A nanobody against a BrnT family toxin

The nanobody covered a patch of a BrnT family toxin from Gammaproteobacteria where two helical phenylalanines met several strands and their neighbouring loops. The surface mixed aromatic and aliphatic side chains with polar and acidic ones. All structures and binding outcomes here were predicted, and none was measured.

Target sequence: MPVLSLFGLIFEWHDDKFELVHKKRGITLDEVASVFFDSNSLEKEDFGAYSEQRTLIIGMSNQARLLVVVWTQRDETYRIITAFFPTKHQEREYAHARH

Starting nanobody: EVQLVESGGGLVQPGGSLRLSCAASGFTFSKPIMSWVRQAPGKGLEWVATIKNDPDDKDYVDSVKGRFTISRDNAKKSLYLQMNSLRAEDTAVYYCAKPMSTVGSGASRGQGTLVTVSS

Predicted complex (target, then binder):
Amino acid sequence: MPVLSLFGLIFEWHDDKFELVHKKRGITLDEVASVFFDSNSLEKEDFGAYSEQRTLIIGMSNQARLLVVVWTQRDETYRIITAFFPTKHQEREYAHARH
Amino acid sequence: EVQLVESGGGLVQPGGSLRLSCAASGFTFSKPIMSWVRQAPGKGLEWVATIKNDPDDKDYVDSVKGRFTISRDNAKKSLYLQMNSLRAEDTAVYYCAKPMSTVGSGASRGQGTLVTVSS
Repeated sequence: MPVLSLFGLIFEWHDDKFELVHKKRGITLDEVASVFFDSNSLEKEDFGAYSEQRTLIIGMSNQARLLVVVWTQRDETYRIITAFFPTKHQEREYAHARH
Repeated sequence: EVQLVESGGGLVQPGGSLRLSCAASGFTFSKPIMSWVRQAPGKGLEWVATIKNDPDDKDYVDSVKGRFTISRDNAKKSLYLQMNSLRAEDTAVYYCAKPMSTVGSGASRGQGTLVTVSS
């Protein structure tokens, strides 16, 4: 899997899944990485049946739009599984979240 | 109960210097990666610098390399940004940031400190 340093953080992704994210949704890895700096982000368990633990984060990107990012952490590396735009329900969840 | 409080901003002429400070509380300061990010008027958030828990492990956006130095003092729970050779394009609100790093360890950012570089 490719590994890239973005904003001083180490990211990796699966090429096939990220091709879908970029080409079909217009979301770059740079924008995905920026979500991890949103102090208002909402973290949730991903409810799928998977062989590994996954986390879903809803957060504001450096392009001032909300993204949903599905990821897992491996040591000091952020493994990005996919990213997409939130549903209306998810947008409301983000707006009502508190720190 | 994480708190990050930035200070040290102000008005400075091009070529001048400022040192920003960030006082941290409510977490074990020595463990997370820490960053400075900034937001210029009418623009999105821009990453500036990151320092890892090993204080010698640092990274910077290209536009500030050689001019800015990030450092941390784990005993004082403080993060610093030394800014030299300031330019008008460095004008921004600067934020001390802790990125999200593990499940349940959410991102945090202070309220910011304004740096204005103007003649």

Residues are numbered sequentially along each chain, not by an antibody scheme. Each candidate made one swap in the baseline, the best nanobody up to that point.

S35R, in CDR1, ranked far worse than the starting design. The binder's Ser35 had rested against target Phe37, whereas the arginine variant could not be placed on the toxin with confidence. A long, charged side chain probably did not fit beside that ring.

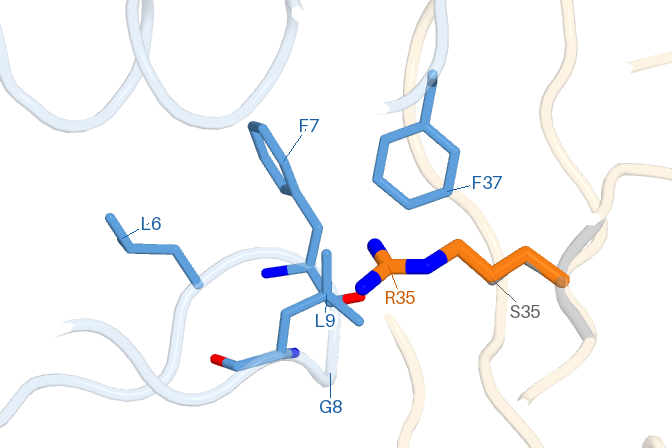
S35R laid onto the earlier pose near target Phe7, Leu9 and Phe37, with the old side chain gray, the new one orange and target residues blue. Here and below, any dashes link polar atoms that lie close in one sampled model; only those that persist from model to model count as bonds in the text.

A107V, in CDR3, was predicted to impair binding severely. The binder's Ala107 also lay against target Phe37, and valine left no reliable model of the complex. It adds just two methyl groups, which suggested a contact with little room to spare.

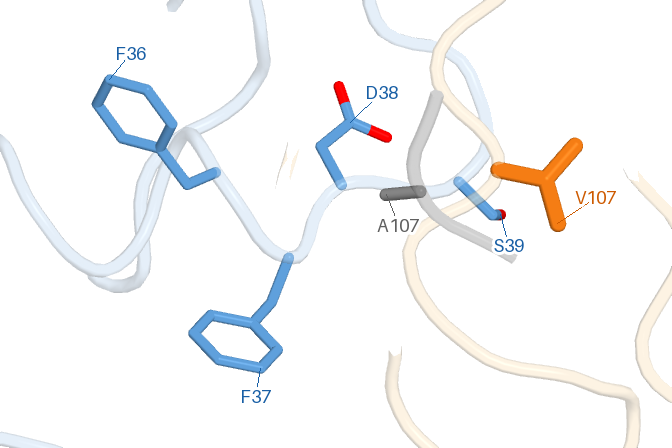
A107V beside target Phe36, Phe37, Asp38 and Ser39.

S101G, in CDR3, left predicted affinity about the same and was not kept. The serine's backbone had hydrogen-bonded to target Gln73; glycine only grazed Trp71, Gln73 and Tyr78. A new hydrogen bond from binder Asn53 to target Glu76 may have offset the loss.

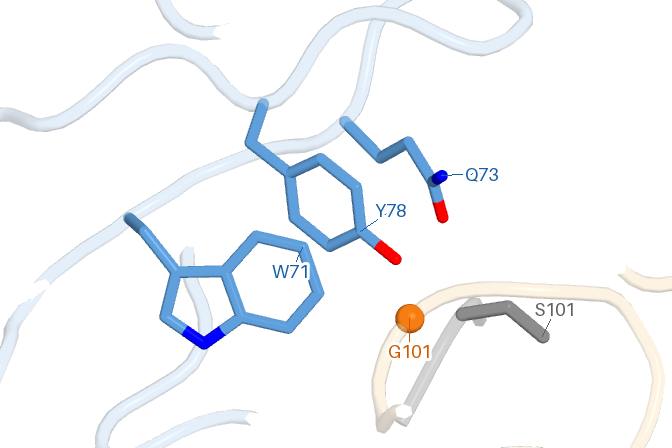
S101G with target Trp71, Gln73 and Tyr78.

M100A, in CDR3, was expected to enhance affinity greatly and became the baseline. Methionine had touched target Phe36, Glu43, Ile57 and Trp71. Alanine kept only the Phe36 packing, along with both backbone hydrogen bonds, to Phe36 and Tyr78.

Elsewhere, binder Ser101, Val103 and Gly104 lost contacts, while Ile33 and Lys52 settled against target Glu76 and binder Trp47 reached target Gly8. The smaller side chain may have let the nanobody seat better as a whole, outweighing the packing that CDR3 gave up.

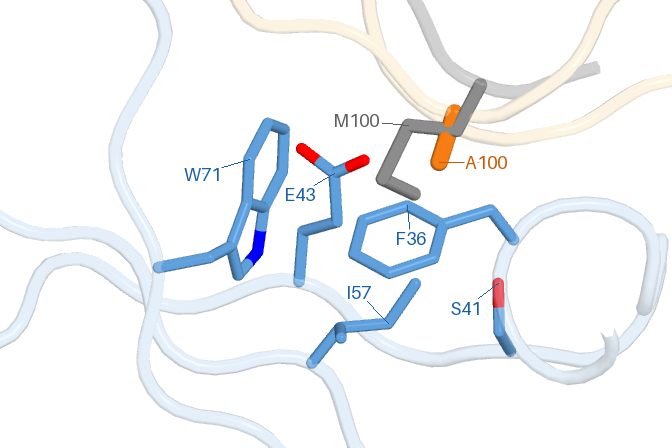
M100A among target Phe36, Glu43, Ile57 and Trp71.

With S101T, predicted affinity was lower than for the Ala100 baseline. Both side chains merely brushed target Glu43, Trp71, Gln73 and Tyr78. However, binder Trp47 left target Gly8, and binder Lys52 and Asn53 lost contacts with Glu76, so threonine's branch may have shifted the binder's seating.

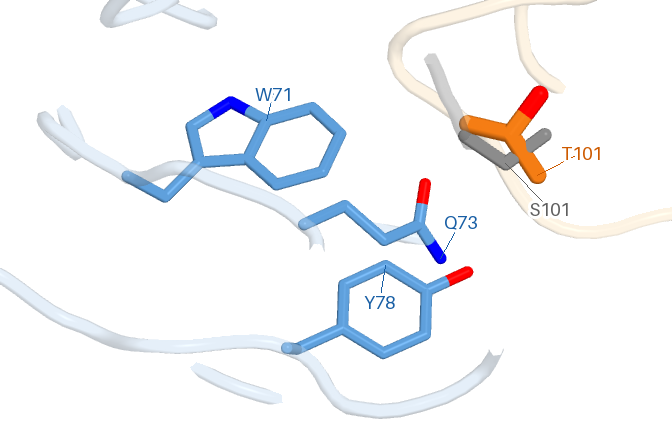
S101T near target Trp71, Gln73 and Tyr78.

S101M ranked worse than the baseline. Methionine's longer reach bought no packing beyond the same faint contacts, and the backbone of binder Asn53 lost its hydrogen bond to target Glu76. The added hydrophobic surface apparently found nothing to bury itself against.

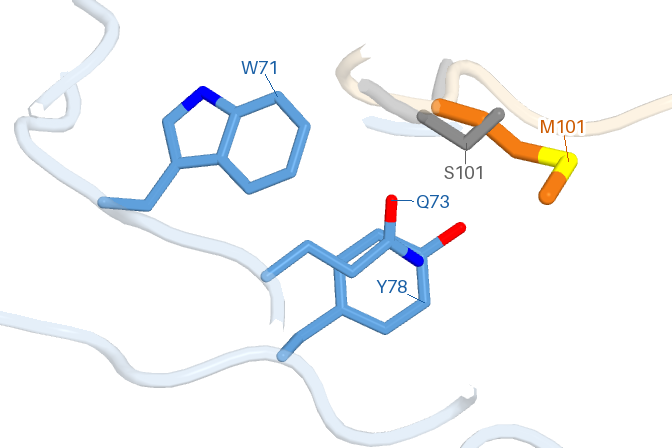
S101M alongside target Trp71, Gln73 and Tyr78.

P99M, in CDR3, was expected to reduce affinity sharply. Like proline, methionine lay against target Leu9 and Phe37, but the adjacent binder Ala100 lost both its packing and its backbone hydrogen bond with target Phe36. Binder Trp47 replaced Ser35 against Phe37, and binder Thr102 reached target Thr72. A long, flexible residue in place of the rigid ring plausibly displaced the loop.

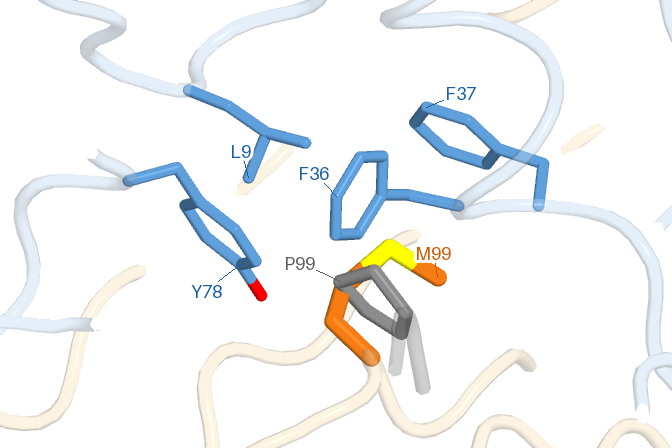
P99M among target Leu9, Phe36, Phe37 and Tyr78.

K31H, in CDR1, ranked level with the baseline and was not carried forward. Lysine and histidine each scarcely reached target Glu76, consistent with a peripheral position.

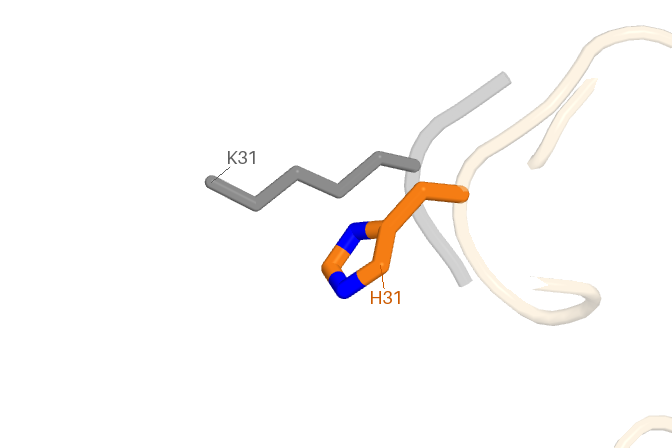
K31H, with no target residue near enough to draw.

A100L gave much lower predicted affinity. Leucine kept alanine's backbone hydrogen bonds and regained methionine's contacts with target Glu43, Ile57 and Trp71, but binder Ile33, Lys52 and Asn53 all lost contacts with target Glu76. Two bulky residues had now fared far worse than alanine, supporting the inference that bulk here cost contact elsewhere.

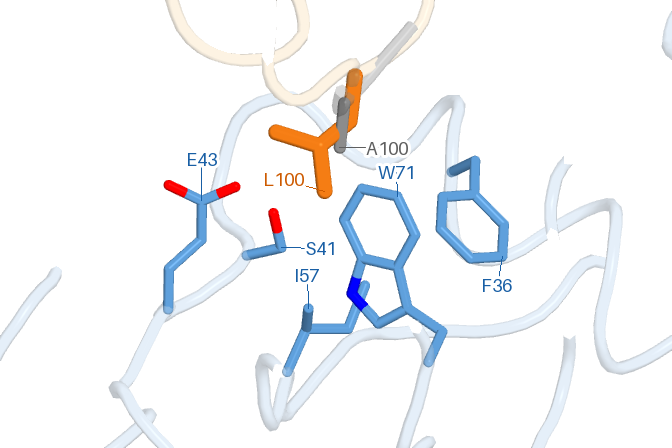
A100L among target Phe36, Glu43, Ile57 and Trp71.

S101V was predicted to impair binding greatly. Valine only skimmed target Trp71, Gln73 and Tyr78, without serine's faint touch on Glu43, and binder Ile33, Lys52 and Asn53 lost contacts with target Glu76. Every larger replacement for Ser101 had cost the Asn53 backbone hydrogen bond, suggesting that size mattered even where direct contact was minimal.

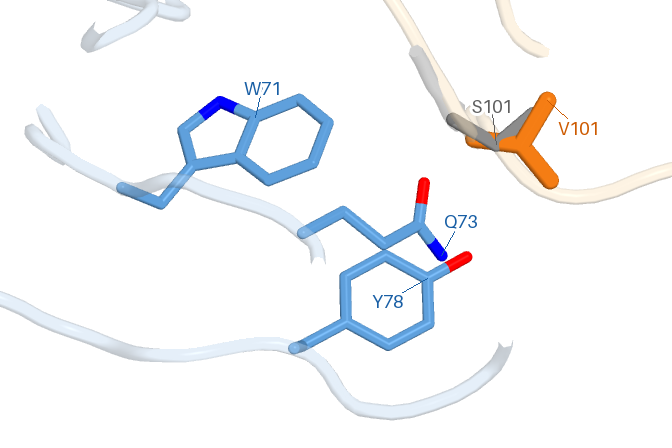
S101V next to target Trp71, Gln73 and Tyr78.

P99V made no clear difference to predicted affinity, so proline stayed. Valine held target Leu9 and Phe37 and added Phe36. Binder Trp47 again replaced Ser35 against Phe37, but this time Ala100 kept its hold on Phe36. That pointed to the disturbance of Ala100 as the likelier cost of P99M.

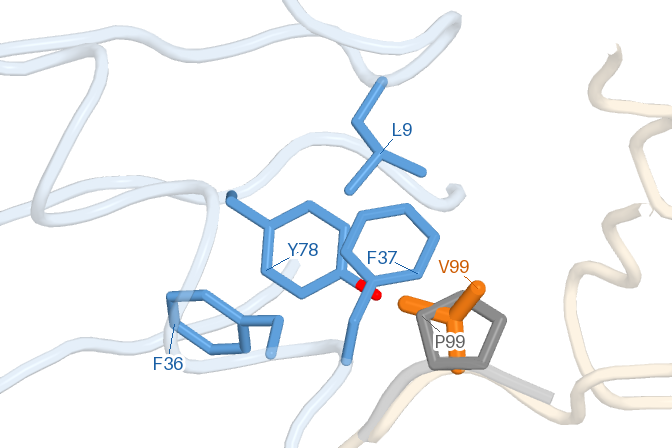
P99V with target Leu9, Phe36, Phe37 and Tyr78.

N53R, in CDR2, ranked better and joined M100A in the baseline. Arginine retained the backbone hydrogen bond to target Glu76 but lost asparagine's packing there. A positive charge near the glutamate may have helped, although no salt bridge appeared in the model.

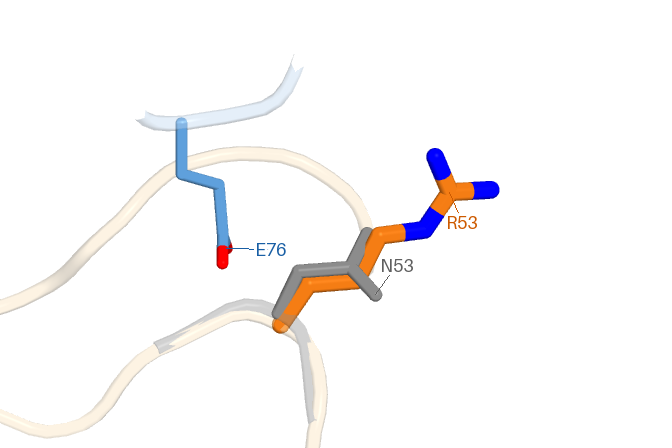
N53R beside target Glu76.

For T50I, in CDR2, predicted affinity was far lower. Threonine had hydrogen-bonded to the backbone of target Phe7 and rested on Gly8. Isoleucine touched Gly8 and Leu9 but had no hydroxyl for that bond, and binder Asp59 lost its hydrogen bond to target Ser5 and its contact with Gly8. Extra hydrophobic contact seemed a poor substitute for these polar links.

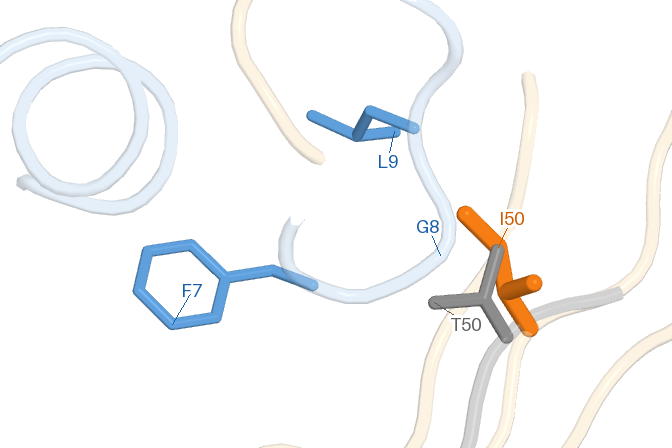
T50I against target Phe7, Gly8 and Leu9.

I33E, in CDR1, was expected to reduce affinity. Glutamate still contacted target Leu9 and Glu76, but brought its negative charge close to the latter. Binder Val37 also left target Phe37, although binder Lys52 gained a hydrogen bond to the Gly8 backbone. Repulsion, and a charge beside the nonpolar leucine, were plausible costs.

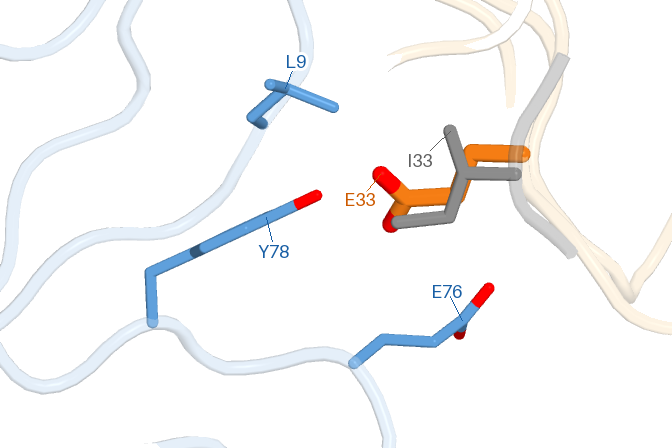
I33E near target Leu9, Glu76 and Tyr78.

S105G, in CDR3, was predicted to improve binding and was added to the baseline. Both residues made only glancing contact with target Glu43, and binder Thr102 lost its packing against target Gln73. The contacts did not explain the gain; glycine's backbone freedom may have eased the loop's shape.

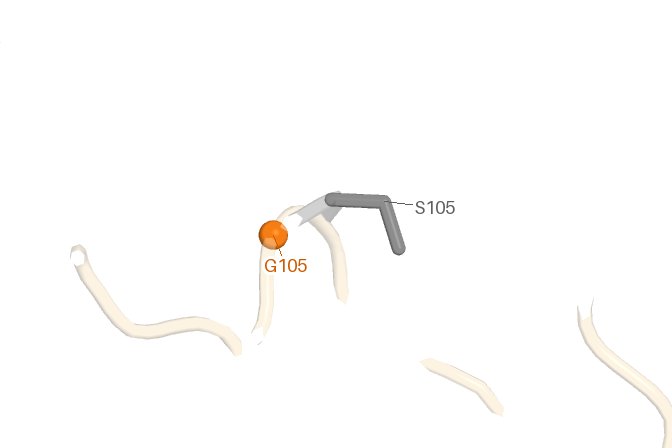
S105G, with no target residue close enough to show.

K52E, in CDR2, ranked far worse. Lysine had lain against target Glu76, and the swap replaced that packing with two neighbouring negative charges. Binder Asp57 no longer sat near Glu76, but any relief there was apparently outweighed by the new repulsion and lost contact.

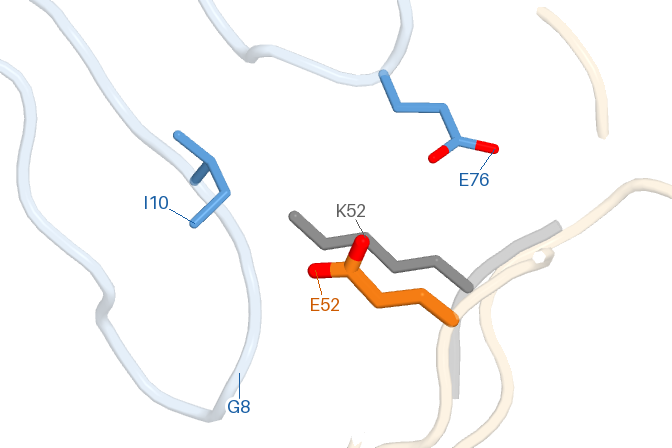
K52E with target Gly8, Ile10 and Glu76.

The best design overall carried M100A, N53R and S105G. It ranked far better than the start, and its interface was predicted with confidence.

Final nanobody: EVQLVESGGGLVQPGGSLRLSCAASGFTFSKPIMSWVRQAPGKGLEWVATIKRDPDDKDYVDSVKGRFTISRDNAKKSLYLQMNSLRAEDTAVYYCAKPASTVGGGASRGQGTLVTVSS

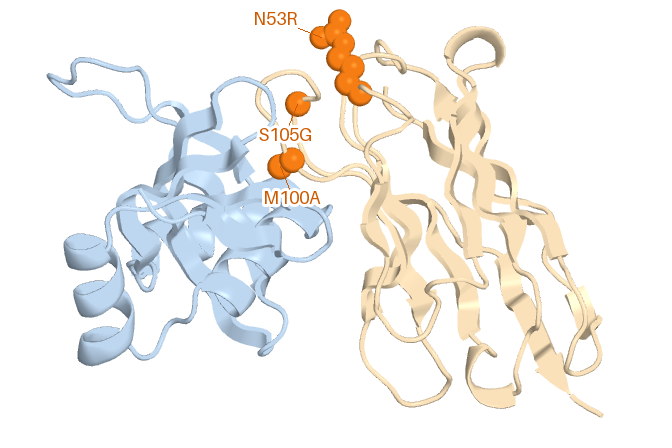
The whole final complex, with the target pale blue, the binder pale orange and side chains that differ from the start as orange spheres.

The predictions favored a binder that met the target's Leu9, Phe36 and Phe37 with compact side chains. That meant Ser35 and Ala107, supported by framework Val37, proline or valine at 99, and above all Ala100, whose backbone bonded to target Phe36 and Tyr78. Nearby in CDR3, they preferred a small residue at 101 and glycine at 105. Along the target's Ser5 to Gly8 stretch, the modelled interface used hydrogen bonds from binder Trp47, Thr50 and Asp59. Around target Glu76, the favored binder residues were a hydrophobic Ile33 and positively charged Lys52 and Arg53.

The predictions argued against added bulk at binder positions 35, 100, 101 and 107, a long side chain at 99, losing the hydroxyl at 50, and acidic residues at 33 or 52.